Mutating a minibinder against TsaE

The starting design is a helical minibinder of 92 residues that rests its third helix across the target, with support from its first. The target is TsaE, a tRNA threonylcarbamoyladenosine biosynthesis protein from Alphaproteobacteria.

Target sequence: MSRIIKTVHLTDENATMALGAWLAPLLHASDVILLKGDLGAGKTTWARGLICALLGDVEVPSPTYTLLQTYDAPNFEVWHFDLYRLKLENDVWELGIEEALEDGVCLIEWPERIDGLLNGTELTIMLNIDETGRTANVVGNADWEARLGDA

Starting binder sequence: MTALERYKRQLRELAELVYLEAVDYFNRYGPDSEDNAGVPTDEEFRELFLRRMEEYGIEPLETDLGLNFLEVAITGAFQKMLRYVNRARRAQ

Every structure and binding outcome here is a prediction, with no experimental measurement behind it.

At one end of the interface, the binder's Leu65 and Asn68 meet the target loop from Arg85 to Leu88. Next to them, binder Lys8, Arg12, Phe69 and Val72 face the target helix carrying Asp91, Glu94 and Leu95. Binder Thr75 and Gln79 hydrogen bond to the target's Thr66 and Thr70, and at the far end binder Arg83, Arg87 and Arg90 reach the target's acidic Asp72, Glu77 and Glu99. Each candidate mutates the parent, meaning the best binder so far, and is compared with it.

The first candidate is N68Q. Binder Asn68 hydrogen bonds to the backbone of target Arg85 and Lys87 and lies against Lys87. Computed binding goes down. Gln68 keeps the bond to Arg85 but loses the one to Lys87, suggesting that the longer amide fits this loop less well.

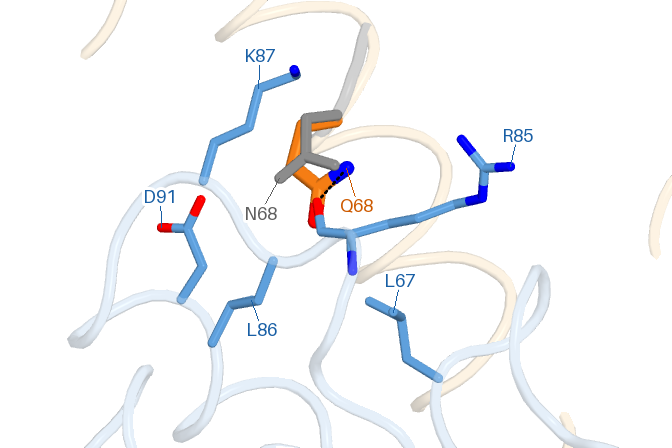
N68Q near target Arg85, Leu86 and Lys87, with the old side chain gray, the new one orange and the target's residues blue. Only one of the repeated predictions is pictured each time, with dashes for its possible hydrogen bonds; the description keeps to bonds found in a majority of the models.

N68I replaces the same loop-bonding amide with a branched hydrocarbon. This candidate is predicted to bind far more weakly and has no reliable placement on the target. Isoleucine cannot make side-chain hydrogen bonds, which this parent may depend on.

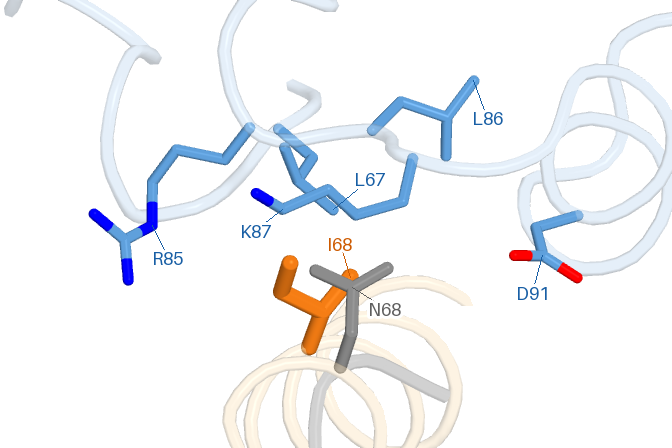
N68I with target Arg85, Leu86 and Lys87.

L65Y puts an aromatic ring where binder Leu65 touches target Lys87 and Leu88. Computed binding is essentially unchanged, and the parent stays. Tyr65 keeps those neighbors and hydrogen bonds to target Asp91, but binder Val72 loses touch with Asp91, so gain and loss may cancel.

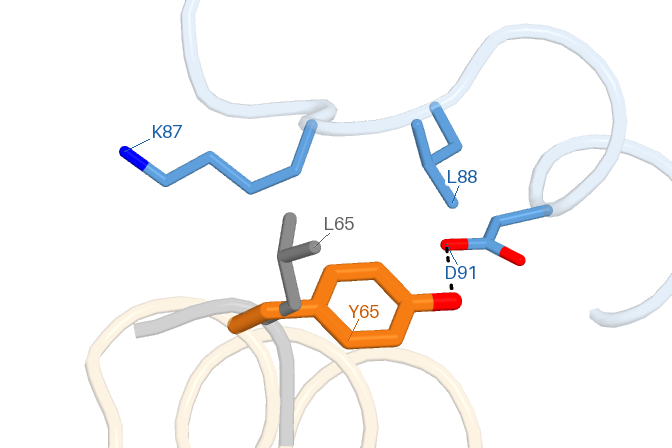
L65Y with target Lys87, Leu88 and Asp91.

F69Y and R87E come together. Binder Phe69 rests against target Asp91 and Glu94, and binder Arg87 forms salt bridges with target Glu77 and Glu99. The modelled interface deteriorates sharply, leaving the binding mode uncertain. A glutamate facing those acids would plausibly be repelled, though the tyrosine may share the cost.

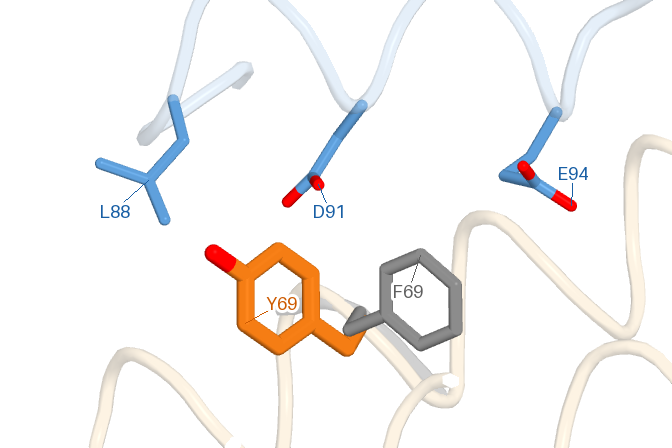
F69Y, overlaid on the parent's pose, with target Leu88, Asp91 and Glu94.

The next candidate pairs V72H with R83I. Binder Val72 sits against target Asp91, Glu94 and Leu95, while binder Arg83 lies over target Thr70, Glu77 and Trp79 and pairs with Glu99. The combination is computed to be strongly unfavorable, with no dependable docking. A polar ring beside Leu95 and a lost positive charge are both possible causes.

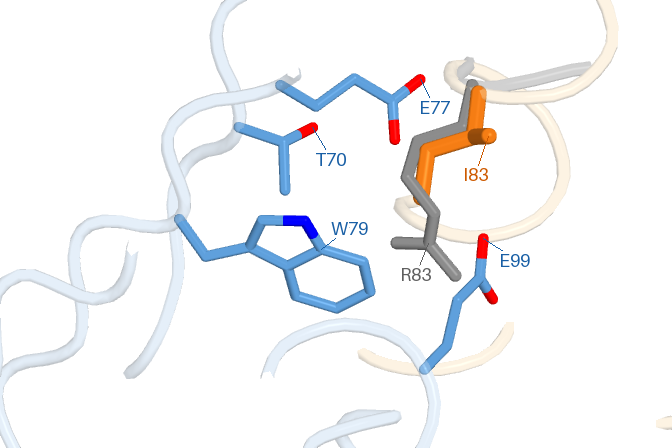
R83I, overlaid on the parent's pose, with target Thr70, Glu77, Trp79 and Glu99.

L65E and N86R alter opposite ends of the interface, where binder Leu65 touches target Lys87 and Leu88 and binder Asn86 touches target Asp72. The candidate is predicted to bind more tightly and becomes the parent. Glu65 retains only Leu88, while Arg86 hydrogen bonds to the side chain and backbone of target Thr70. Binder Arg83 gains a salt bridge to target Glu77, and binder Arg87 loses its bridge to Glu99. Arginine's reach and charge seem suited to this acidic region, but neither mutation is tested alone.

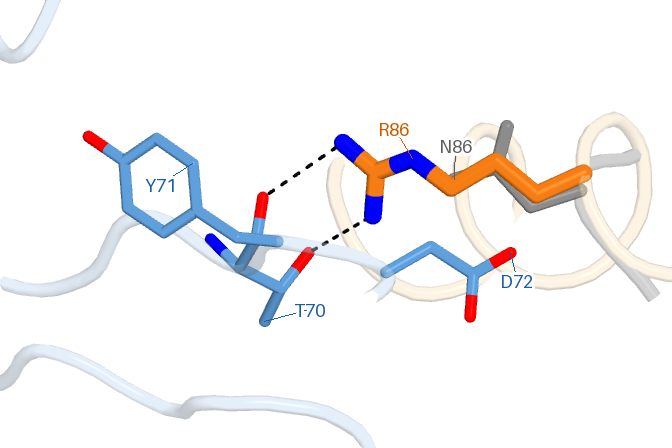
N86R with target Thr70, Tyr71 and Asp72.

K8M, R12I, E71Y and Q79E follow. Binder Lys8 and Arg12 form salt bridges with target Asp91 and Glu94, binder Glu71 has no lasting partner, and binder Gln79 touches target Leu68 and Gln69 and hydrogen bonds to Thr70. Computed binding falls steeply, and no clear arrangement emerges. Removing two positive charges and adding a negative one probably suits this acidic surface poorly.

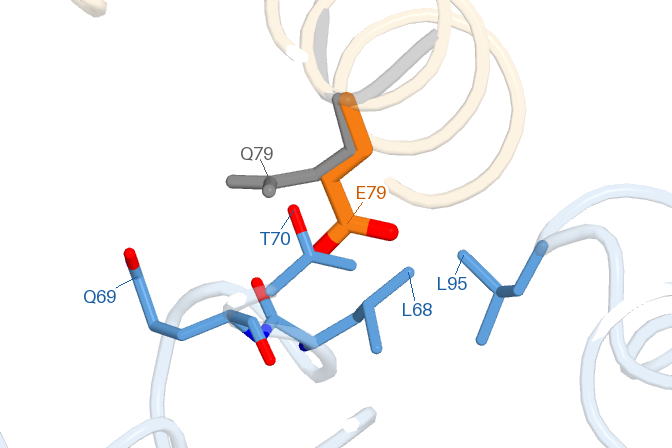
Q79E, overlaid on the parent's pose, with target Leu68, Gln69, Thr70 and Leu95.

Another candidate combines K8F, R46T, Q79M and R90S. In the parent, Lys8 pairs with target Asp91, Gln79 bonds to target Thr70 and Arg90 pairs with target Asp72, while Arg46 in the second helix makes no regular contact. The set is computed to be highly unfavorable, and its position on the target is unresolved. Polar attachments are removed along the whole interface, so no single cause stands out.

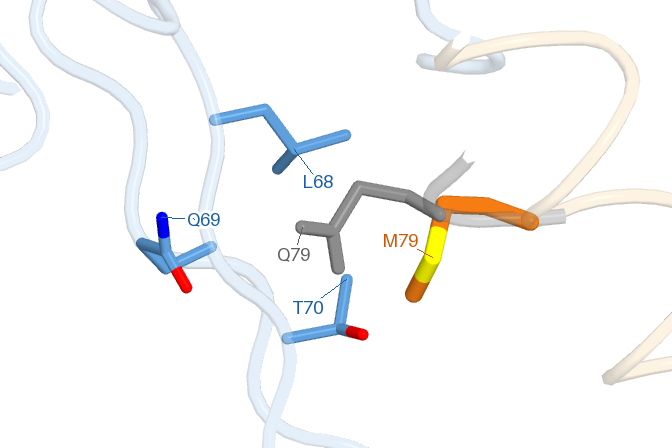
Q79M with target Leu68, Gln69 and Thr70.

K8R, R12Y, E65D and T75R change the binder's partners for target Asp91, Glu94, Leu88 and Thr66 respectively, with Thr75 also touching target Leu95. The modelled interface deteriorates greatly. Arg8 keeps its salt bridge and Arg75 the bond to the Thr66 backbone, but Tyr12 trades the Glu94 salt bridge for a hydrogen bond to Asp91, and Asp65 only grazes target Lys87. Binder Phe69 shifts from Asp91 and Glu94 to Leu88, hinting at a disturbed fit against the target helix.

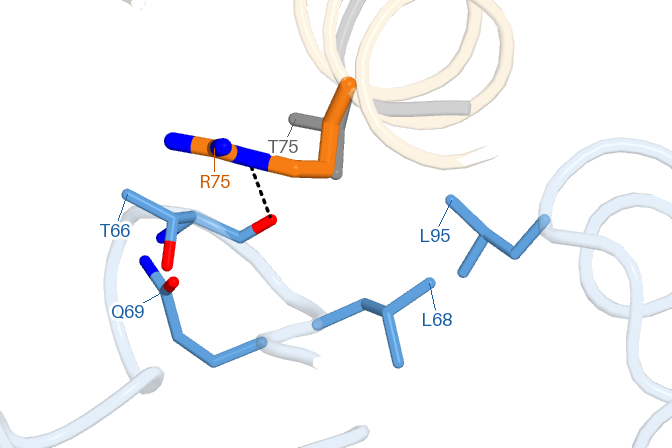
T75R with target Thr66, Leu68, Gln69 and Leu95.

E65D appears next with L67E, N68S and F78Y. Binder Glu65 touches target Leu88, binder Asn68 bonds to the backbone of target Arg85 and Lys87, and binder Leu67 and Phe78 have no stable partners. Predicted binding is much weaker. Asp65 scarcely reaches Lys87, Ser68 touches it without the backbone bonds, and Glu67 and Tyr78 remain unengaged. Shortening two side chains probably loosens the hold on the loop.

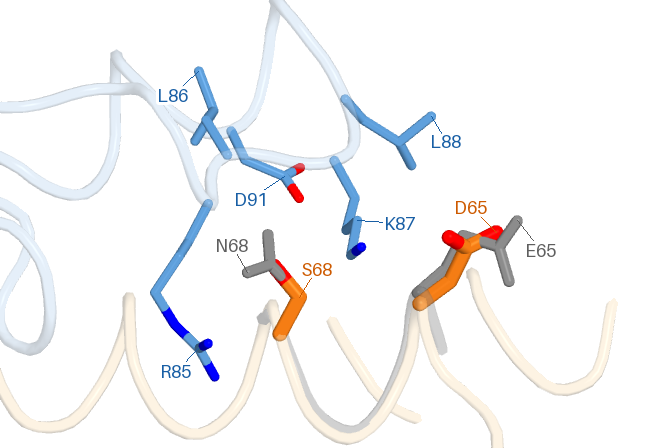
N68S and E65D with the target loop from Arg85 to Leu88, and Asp91.

N68I is now made in the parent carrying Glu65 and Arg86, where Asn68 bonds to the backbone of target Arg85 and Lys87 and touches Leu86 and Lys87. Computed binding goes up, and the mutation is carried forward. Ile68 nestles against Arg85 and Lys87, whose long side chains offer nonpolar surface. The same mutation was very costly in the starting design, so its effect depends on the background. Perhaps the earlier mutations make the backbone bonds dispensable, but the contacts do not establish why.

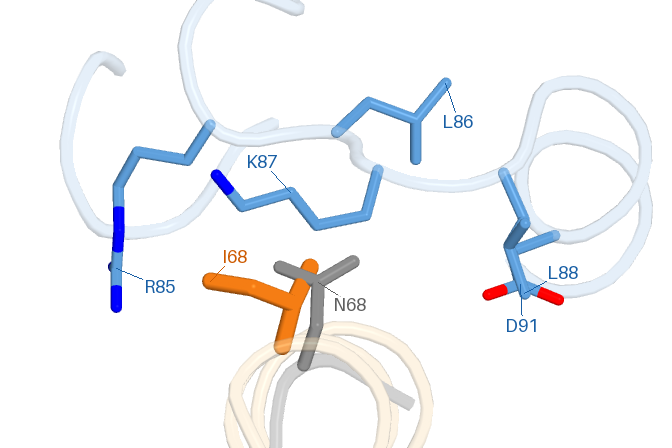
N68I with target Arg85, Leu86, Lys87, Leu88 and Asp91.

L4I, R12K, T75V and Q79V are tested as a group. Binder Leu4 brushes target Leu88, Arg12 pairs with target Glu94, and Thr75 and Gln79 hydrogen bond to target Thr66 and Thr70. The candidate is predicted to bind far more weakly, without a trustworthy docked structure. Neither valine can supply a side-chain hydrogen bond, which may leave the middle of the helix unanchored.

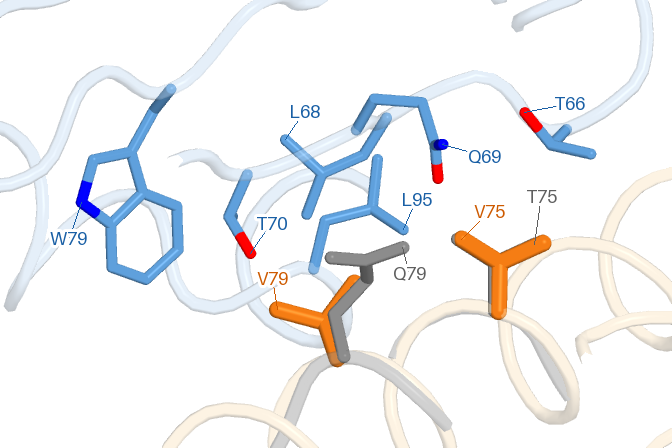
Q79V and T75V, overlaid on the parent's pose, with target Thr66, Leu68, Thr70 and Leu95.

R12T and F69W both concern target Glu94, which pairs with binder Arg12 and, along with Asp91, touches binder Phe69. Computed binding drops heavily. Thr12 still meets Glu94 but cannot form the salt bridge, Trp69 has the same neighbors as before, and binder Glu65 loses target Leu88. The missing charge is a likely contributor, although the larger ring may matter too.

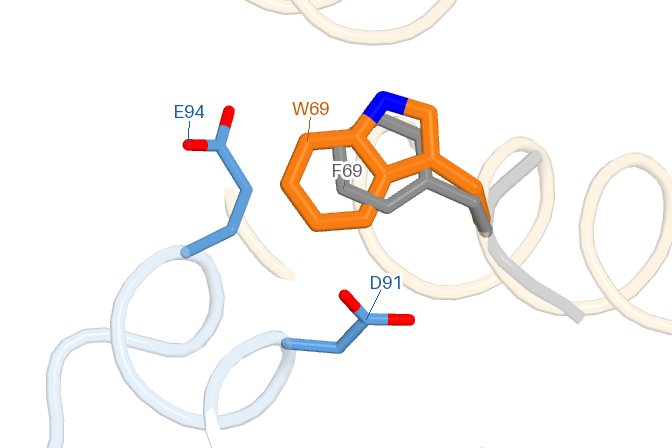
F69W with target Asp91 and Glu94.

K8T, R12N, G76R and R90W replace the binder's salt-bridge partners for target Asp91, Glu94 and Asp72, along with Gly76, which just skims target Glu94 and Leu95. The result is computed to be very unfavorable, and the complex is poorly defined. Besides the lost ion pairs, arginine may be too large for the glycine's space.

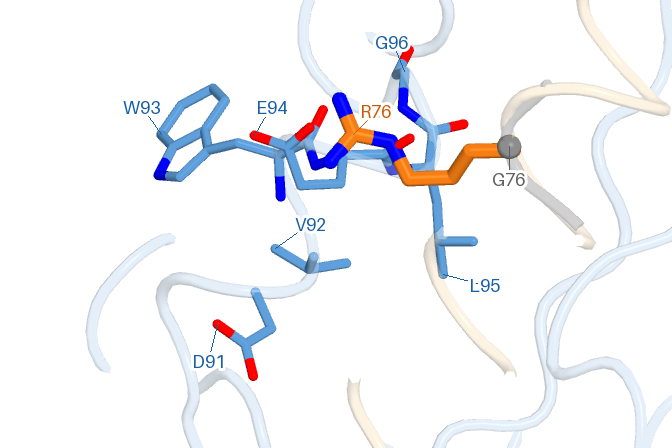
G76R, overlaid on the parent's pose, with the target stretch from Asp91 to Gly96.

Next come K8Q, I68T, F69Y and T75Q. Binder Lys8 pairs with target Asp91, Ile68 lies against target Arg85 and Lys87, Phe69 covers target Asp91 and Glu94, and Thr75 bonds to target Thr66 beside Leu68 and Leu95. The modelled interface deteriorates severely, with no convincing placement. Lost charge and added polarity at snug positions could both contribute.

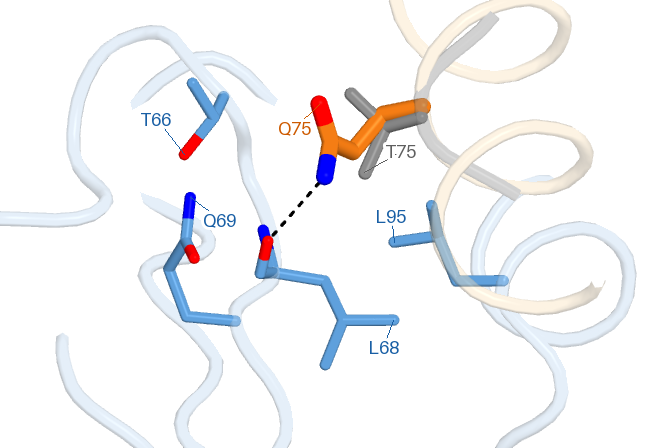
T75Q with target Thr66, Leu68, Gln69 and Leu95.

E65D with R90H changes the binder's contact with target Leu88 and its salt bridge to target Asp72. Computed binding goes down. Asp65 only brushes Lys87 and Leu88, and His90 offers Asp72 a hydrogen bond. Histidine is mostly uncharged, so it probably replaces arginine only in part.

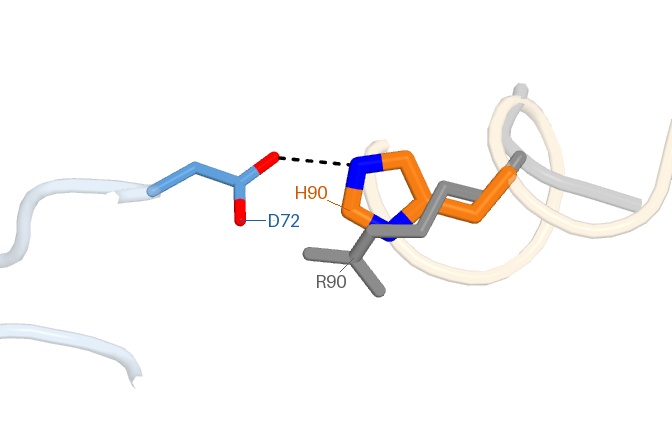
R90H with target Asp72.

L17E, L67E, V72I and Q79N form the next candidate. Binder Leu17 and Leu67 have no persistent target contact, binder Val72 touches target Leu67, Glu94 and Leu95, and binder Gln79 bonds to the side chain and backbone of target Thr70. The modelled interface improves, making this the parent. Ile72 keeps the same neighbors and may fill the space better. Asn79 keeps the side-chain bond to Thr70, and both new glutamates stay unengaged. Binder Glu71 gains target Tyr65 and binder Arg86 pairs with target Glu77, while binder Glu65 loses Leu88. The benefit cannot be assigned to one mutation.

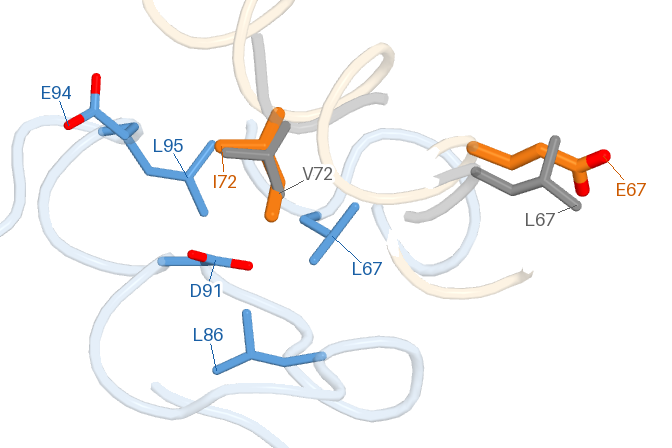
V72I and L67E with target Leu67, Leu86, Asp91, Glu94 and Leu95.

I72W and G76M enlarge binder Ile72, which touches target Leu67, Glu94 and Leu95, and binder Gly76, which skims the latter two. Predicted binding is far weaker, and the binder finds no settled position. The added bulk probably crowds the target helix.

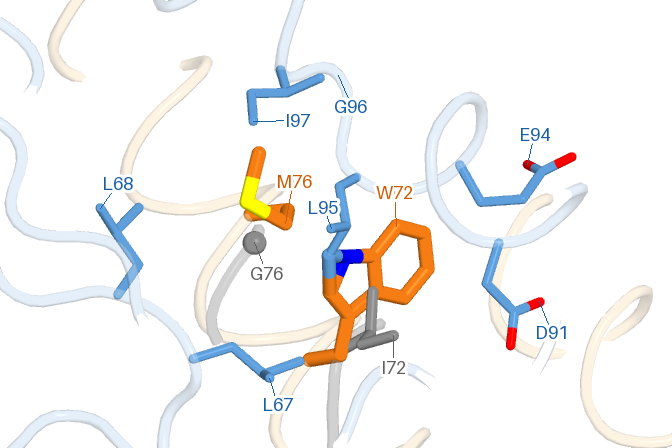
I72W and G76M with target Leu67, Leu68, Glu94 and Leu95.

The best design carries L17E, L65E, L67E, N68I, V72I, Q79N and N86R. It is predicted to bind far more tightly than the starting design, and its interface is modelled with confidence.

Final binder sequence: MTALERYKRQLRELAEEVYLEAVDYFNRYGPDSEDNAGVPTDEEFRELFLRRMEEYGIEPLETDEGEIFLEIAITGAFNKMLRYVRRARRAQ

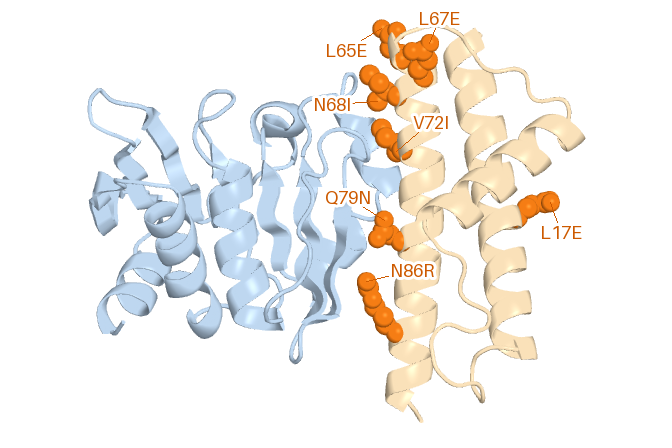
The final complex, with the target pale blue, the binder pale orange and side chains that differ from the start as orange spheres.

The predictions favor positive charge toward this target's acids. In the final model, binder Lys8 and Arg12 pair with target Asp91 and Glu94, and binder Arg83, Arg86, Arg87 and Arg90 collectively engage target Asp72, Glu77 and Asp103. In the middle, they favor small hydrogen-bonding side chains, with binder Thr75 at the target's Thr66 backbone and binder Asn79 at target Thr70. They also favor moderate hydrophobic bulk, with binder Phe69 against target Asp91 and Glu94 and binder Ile72 against target Leu67 and Leu95. Binder Ile68 suits target Arg85 and Lys87, but its predicted benefit appears only once Glu65 and Arg86 are present.

The models argue against removing the basic residues, placing rings at binder position 72, enlarging binder Gly76, or shortening binder positions 65 and 68 to aspartate and serine. These cautions all come from combined mutations, so they say more about the chemistry to preserve than about the cost of any single change.